Interviewer: The target is a CobQ/CobB/MinD/ParA nucleotide binding domain-containing protein from a marine sediment metagenome.

Target sequence: MVIETVDILIIVSDISIRSVETAATISKSAKKFTKYKKFGVILNRVKGDIDYIMEKLEDLKLPLLAKIPEDDIVTEYELKGKPIIEIPENSRSFLAINKIIKDLFEFQ

Starting minibinder: MRLLLIATSGDDVSDEEFRRTVALLFAAARRAGLRVRADPRPEQEERDELGRTIRIRVAVLDIRRPDEQ

Co-folded model of the target and the binder:
Amino acid sequence: MVIETVDILIIVSDISIRSVETAATISKSAKKFTKYKKFGVILNRVKGDIDYIMEKLEDLKLPLLAKIPEDDIVTEYELKGKPIIEIPENSRSFLAINKIIKDLFEFQ
Amino acid sequence: MRLLLIATSGDDVSDEEFRRTVALLFAAARRAGLRVRADPRPEQEERDELGRTIRIRVAVLDIRRPDEQ
């Protein structure tokens, strides 16, 4: 097992109960072998009402760092083989990710 | 700033979804004028409390202001 020293430990999960439960399992393992200052979850492909997912995160004591919405532009780029690094700045997922970067840098 | 991104593979978060998330973070950092490096790590396995095997994808992102290097 490789020990990592990082500023922020991030677990990526989708909006299913199983994925959030797996995130809790991963967090227990990762905390044994990672030194970090901040920990949390990013929810991927967010769509619809996720109140019970938010409730599950609270029950499992998993802080939420961000929600990345489902994004048709990202899907189009992948289907057409276009590089994700060229995604338009007005895509919903890019806007969400850009906010994550800004928030995390200001936190330090 | 060093981020450690972790996701399970398989049923919930696919390899493609994980790579997409890493790519979006990389792109956002680059367009914000930051220096960024993304380094994948070897895939790992763990067991949950029910004994089920979960596969874990790992990547490290190193994001720095240009004047910090």

Designer: Every structure and binding outcome here comes from prediction, and none from measurement.

Interviewer: The first mutant combines Thr21→Tyr and Arg41→Asn. The binder's Thr21 only grazes target Val12, Asn44 and Ile68, while Arg41 forms a salt bridge with target Glu4. What happens?

Designer: The modelled interface deteriorates, so the starting design remains the template. Tyr21 rests on target Val12 and hydrogen-bonds to Asn44, but Asn41 loses the salt bridge, as does binder Asp12 with target Arg18. Either the missing charge or the bulky ring could be responsible.

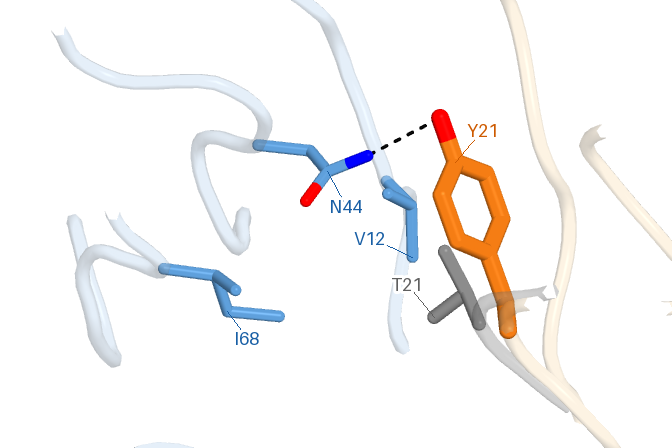
Thr21→Tyr beside target Val12, Asn44 and Ile68, with the old side chain gray, the new one orange and the target's residues blue. Here and below, any dashes link polar atoms that lie close in one sampled model; the text goes by what most predictions agree on, which may be fewer bonds.

Interviewer: What about Leu3→Met with Glu17→Trp? Leu3, on the binder's first strand, touches target Ile8, Ile10 and Leu104. Glu17, on its helix, pairs with target Arg45.

Designer: Predicted binding is about level, and the template stays. Met3 keeps the isoleucines but misses Leu104. Trp17 gives up the salt bridge and lies against target Val12, Asn44 and Arg45, so broader packing may offset the lost charge pairing.

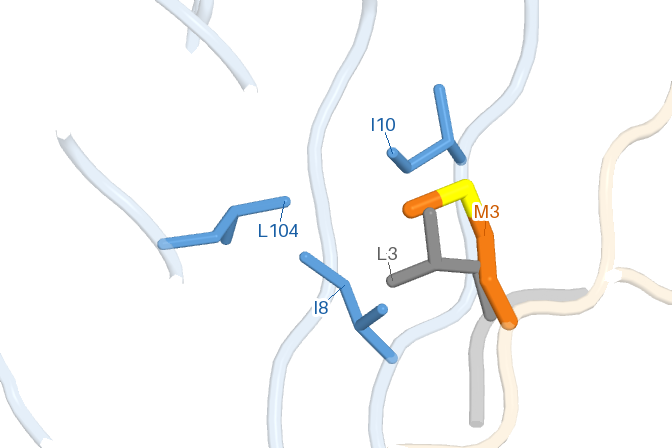
Leu3→Met with target Ile8, Ile10 and Leu104.

Interviewer: Next come Ala7→Val and Glu16→Gln. The binder's Ala7 meets target Val12, and its Glu16 sits near target Glu78.

Designer: This is a predicted gain, and the mutant becomes the template. Val7 still meets Val12, while Gln16 touches and hydrogen-bonds to Glu78. Replacing an acid with an amide plausibly turns repulsion into attraction, and valine's branched side chain suits a strand. The changes arrive together, so neither can claim the credit alone.

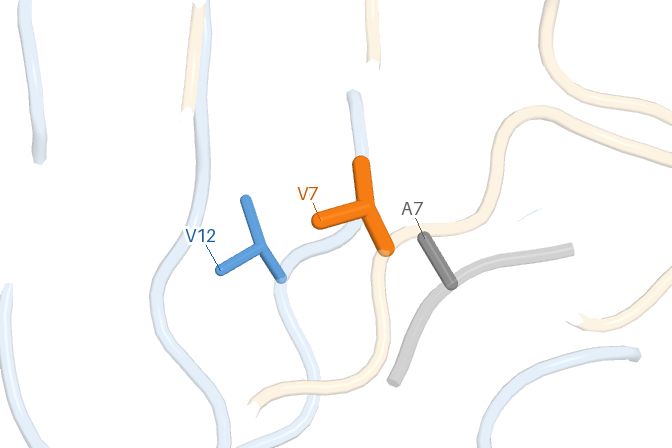
Ala7→Val with target Val12.

Interviewer: And Met1→Ile with Ser9→Asp? The binder's Met1 lies against target Leu104, Phe105 and Gln108, and Ser9, in a loop, hydrogen-bonds to target Asp14.

Designer: The pair is predicted to diminish binding and is dropped. Ile1 keeps Leu104 and Phe105 and trades Gln108 for target Asp7. Asp9 finds no lasting partner. A carboxylate is probably a poor replacement for a hydroxyl beside an acid, though the isoleucine may also contribute.

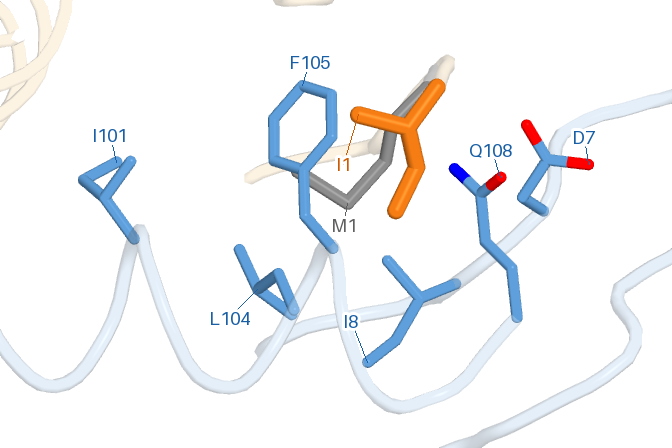
Met1→Ile with target Asp7, Ile8, Ile101, Leu104, Phe105 and Gln108.

Interviewer: Take Leu24→Tyr and Arg52→Asp. Leu24, on the binder's helix, nestles against target Val74, Ile84 and Ile97. Arg52 is close to the like charge of target Arg18.

Designer: The modelled interface is no better or worse, so neither is kept. Tyr24 holds the same partners and adds target Phe94, while Asp52 removes the repulsion without forming a salt bridge. Binder Leu3 loses its packing, which might cancel any benefit.

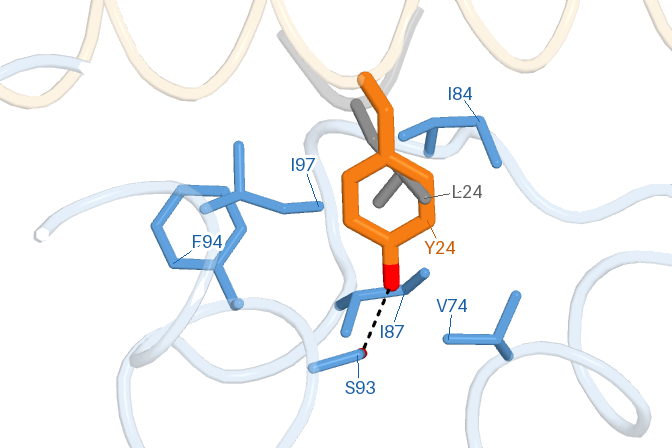
Leu24→Tyr among target Val74, Ile84, Ile87, Ser93, Phe94 and Ile97.

Interviewer: How does Gln44→Asn fare alone? That binder strand residue touches the target's Met1.

Designer: Predicted binding holds steady, and the template stands. The shorter asparagine no longer reaches the target reliably, suggesting that this contact with the tip of the chain is worth little.

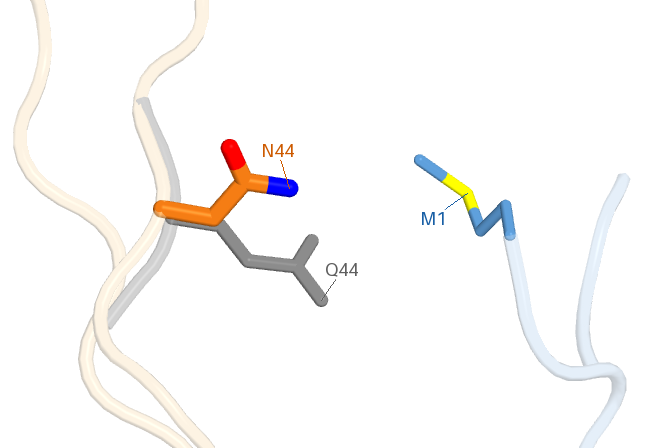
Gln44→Asn with target Met1.

Interviewer: What of Leu34→Ser, where a leucine in a binder loop leans on target Phe105?

Designer: There is no clear predicted effect, and the change is left behind. Ser34 only brushes the ring. The leucine may be dispensable because binder Met1, Ile63 and Arg65 also cover Phe105.

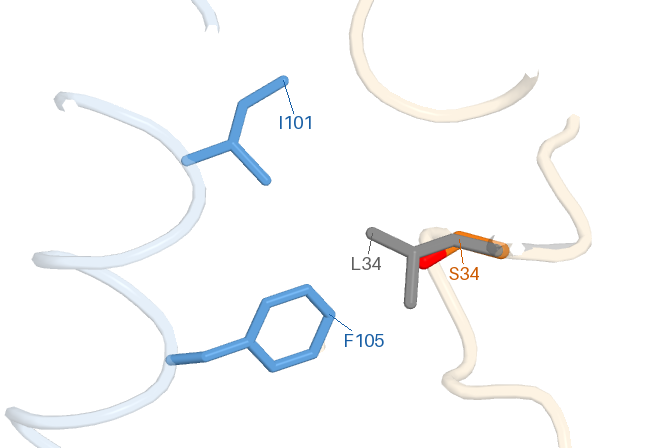
Leu34→Ser with target Ile101 and Phe105.

Interviewer: Then Ile56→Met. This isoleucine, on the binder's fourth strand, contacts Ile26 in a target helix.

Designer: The modelled interface comes out much the same, so the isoleucine stays. Met56 touches Ile26 too. Either a branched or a flexible hydrophobic side chain seems to serve here.

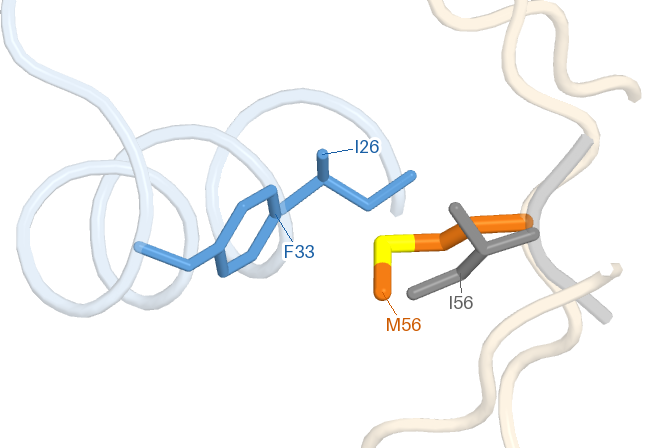
Ile56→Met with target Ile26 and Phe33.

Interviewer: How about Glu46→Trp with Val60→Gln? The binder's Glu46 rests on target Ser29, and Val60 has no consistent partner on the target.

Designer: Neither a gain nor a loss is predicted, and the template is retained. Trp46 spreads across target Ile26, Ser29 and Phe33, and Gln60 skims target Glu4. Binder Ile54 loses its contact with Ile26, so the tryptophan may be replacing packing as much as adding it.

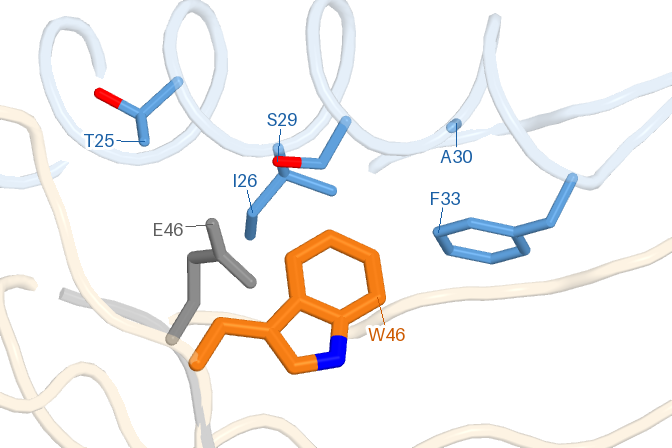
Glu46→Trp with target Thr25, Ile26, Ser29, Ala30 and Phe33.

Interviewer: Next is Leu25→Phe. On the binder's helix, Leu25 sits against target Ile97 and Ile101.

Designer: The modelled interface improves, and this becomes the template, still carrying Val7 and Gln16. Phe25 keeps Ile97 and exchanges Ile101 for Ile68, on a target strand. The larger ring probably fills the hydrophobic space between that strand and the target's helix better. Binder Thr8 also gains hydrogen bonds to target Ser13, Asp14 and Ser19, which hints at a small shift in how the binder sits.

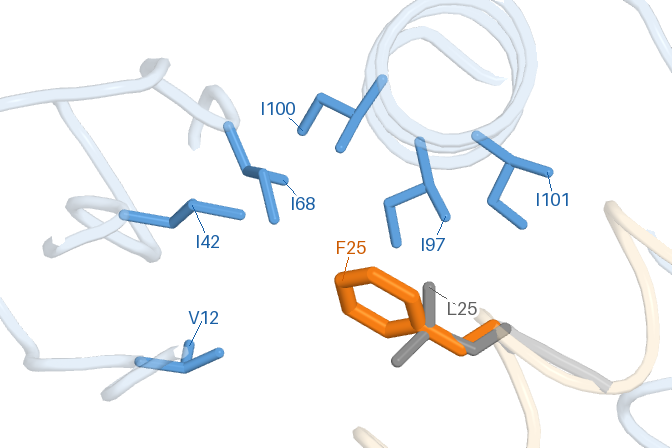
Leu25→Phe among target Val12, Ile42, Ile68, Ile97, Ile100 and Ile101.

Interviewer: What does Leu3→Ile do? In this template, binder Leu3 touches target Ile8 and Ile10.

Designer: It leaves predicted binding essentially unchanged and is not adopted. Ile3 keeps only Ile10. Together with the methionine mutant, this suggests that the position tolerates several hydrophobic shapes.

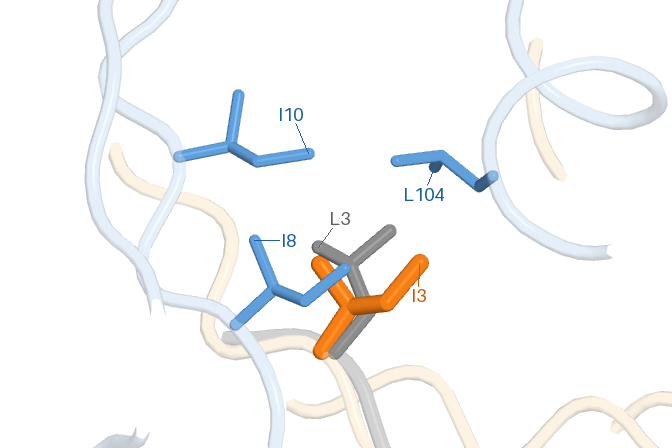
Leu3→Ile with target Ile8, Ile10 and Leu104.

Interviewer: Consider Gly10→Pro with Gln16→Asp. The binder's Gly10 hydrogen-bonds through its backbone to target Thr22, and Gln16 bonds to target Glu78.

Designer: The result is a predicted loss, so both are discarded. Pro10 touches target Arg18 but loses the Thr22 bond, and Asp16 disengages from Glu78. Binder Thr8 also loses bonds to target Ser13, Asp14 and Ser19. Proline has no backbone NH and may distort the loop, while aspartate puts a negative charge back near Glu78. Either could be costly.

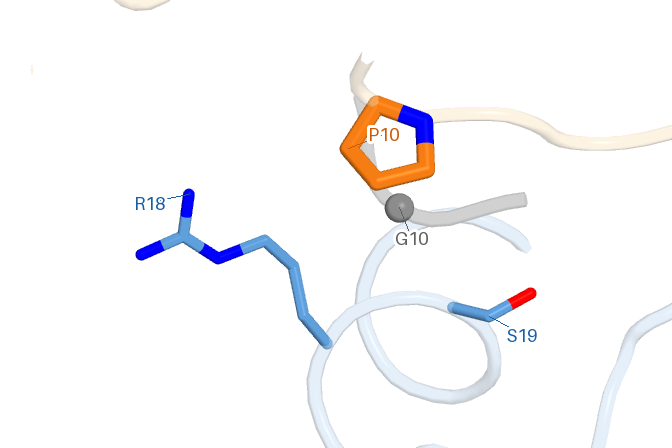
Gly10→Pro with target Arg18 and Ser19.

Interviewer: Leu3→Ile returns, with Ala32→Leu. Binder Leu3 lies on target Ile8 and Ile10, while Ala32 hardly reaches target Asn98.

Designer: Predicted binding barely moves, and the template stays. Ile3 touches both isoleucines this time, and Leu32 reaches target Asn98, Ile101, Lys102 and Phe107. Binder Thr8 loses its bonds to target Ser13 and Asp14, perhaps offsetting the extra packing.

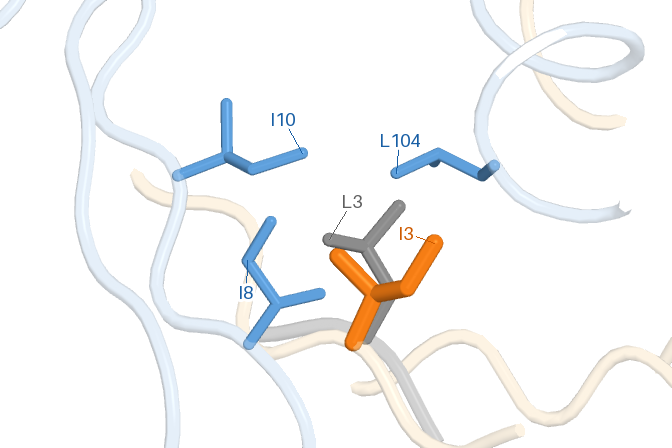
Leu3→Ile, paired here with Ala32→Leu, beside target Ile8, Ile10 and Leu104.

Interviewer: And Thr21→Leu with Glu46→Ser? The binder's Thr21 now rests on target Val12, and Glu46 on target Ser29.

Designer: Here the modelled interface deteriorates, and neither change carries forward. Leu21 still meets Val12, but Ser46 scarcely reaches Ser29. Binder Leu5 loses target Val12, and Thr8 again loses Ser13 and Asp14. A larger residue at 21 may crowd the binder's first strand, which would fit the tyrosine mutant, but both mutants contain another change.

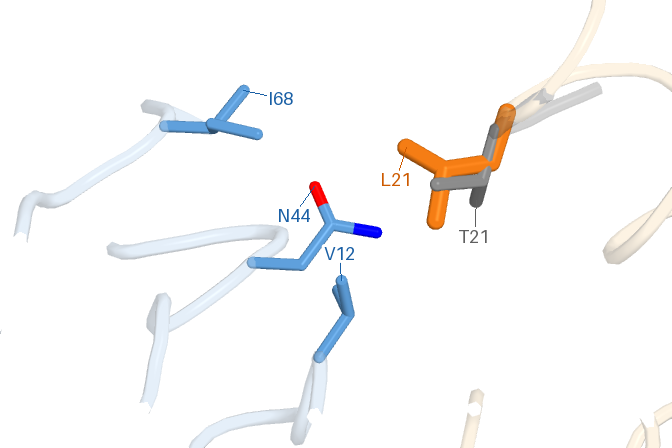
Thr21→Leu with target Val12, Asn44 and Ile68.

Interviewer: What about Thr8→Phe alone? Binder Thr8 pairs its backbone with target Val12 and Asp14, hydrogen-bonds to Ser13 and Ser19, and touches Thr22.

Designer: That is predicted to diminish binding, so threonine stays. Phe8 merely rests against Val12, and all those hydrogen bonds disappear. The ring has no hydroxyl and is probably too big for this polar spot, pushing the end of the binder's strand away from its partner.

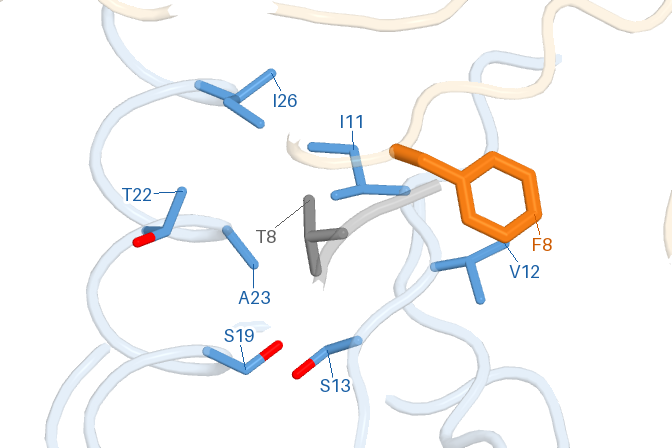
Thr8→Phe among target Ile11, Val12, Ser13, Ser19, Thr22, Ala23 and Ile26.

Interviewer: Now Thr21→Val, at the binder's helix position facing target Val12.

Designer: The modelled interface is about equal, and the template is unchanged. Val21 keeps the Val12 contact. Valine has nearly threonine's shape without its hydroxyl, so size may matter more than polarity here.

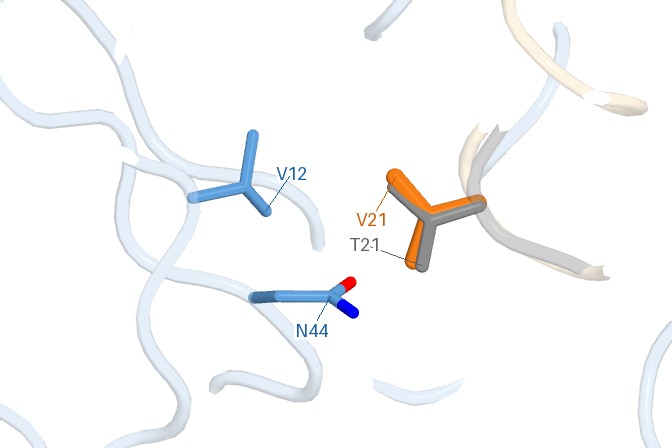
Thr21→Val with target Val12 and Asn44.

Interviewer: And Arg64→Lys, where the binder's arginine just brushes target Phe105?

Designer: No real difference is predicted, so arginine remains. Lysine keeps the charge and makes the same glancing contact, as might be expected at the fringe of an interface.

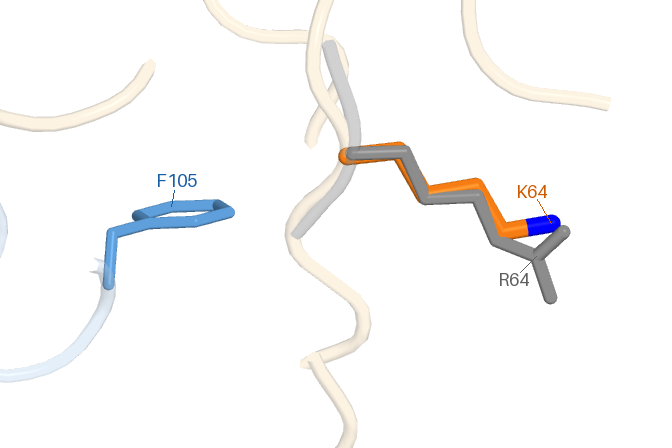
Arg64→Lys with target Phe105.

Interviewer: Which design comes out best overall?

Designer: The one carrying Ala7→Val, Glu16→Gln and Leu25→Phe. It shows a large predicted gain over the start, and its interface is modelled with confidence.

Final sequence: MRLLLIVTSGDDVSDQEFRRTVALFFAAARRAGLRVRADPRPEQEERDELGRTIRIRVAVLDIRRPDEQ

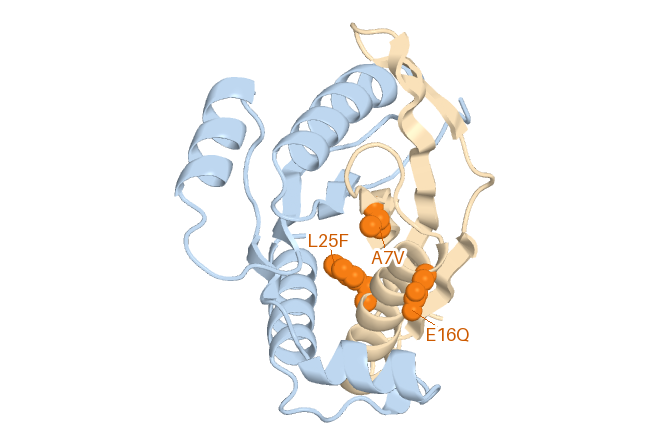
The whole final complex, with the target pale blue, the binder pale orange and the side chains that differ from the start as orange spheres.

Interviewer: So what does this target want from a binder?

Designer: The predictions favor a strand that pairs with the target's backbone from Asp7 to Asp14. Hydrophobic side chains at binder positions 3 to 6 cover target Ile8, Leu9, Ile10 and Val12, with some freedom of shape at 3. The strand does best ending in a small hydroxyl residue, Thr8, followed by Ser9 and Gly10, which hydrogen-bond to target Asp14 and Thr22.

They also favor a helix that lays hydrophobic side chains across target Ile68, Val74, Ile84, Ile85, Phe94 and Ile97. The best-supported choice is phenylalanine at binder position 25, alongside Leu24 and a compact threonine or valine at 21. Near target Glu78, the best design offers neutral Gln16 and positive Arg20. Binder positions 34, 44 and 64 appear to matter little.

The clearest thing to avoid is a bulky ring at binder position 8. On weaker evidence, from paired changes, the predictions also discourage acids facing target Asp14 or Glu78, proline at 10, large side chains at 21, and giving up binder Arg41's salt bridge with target Glu4.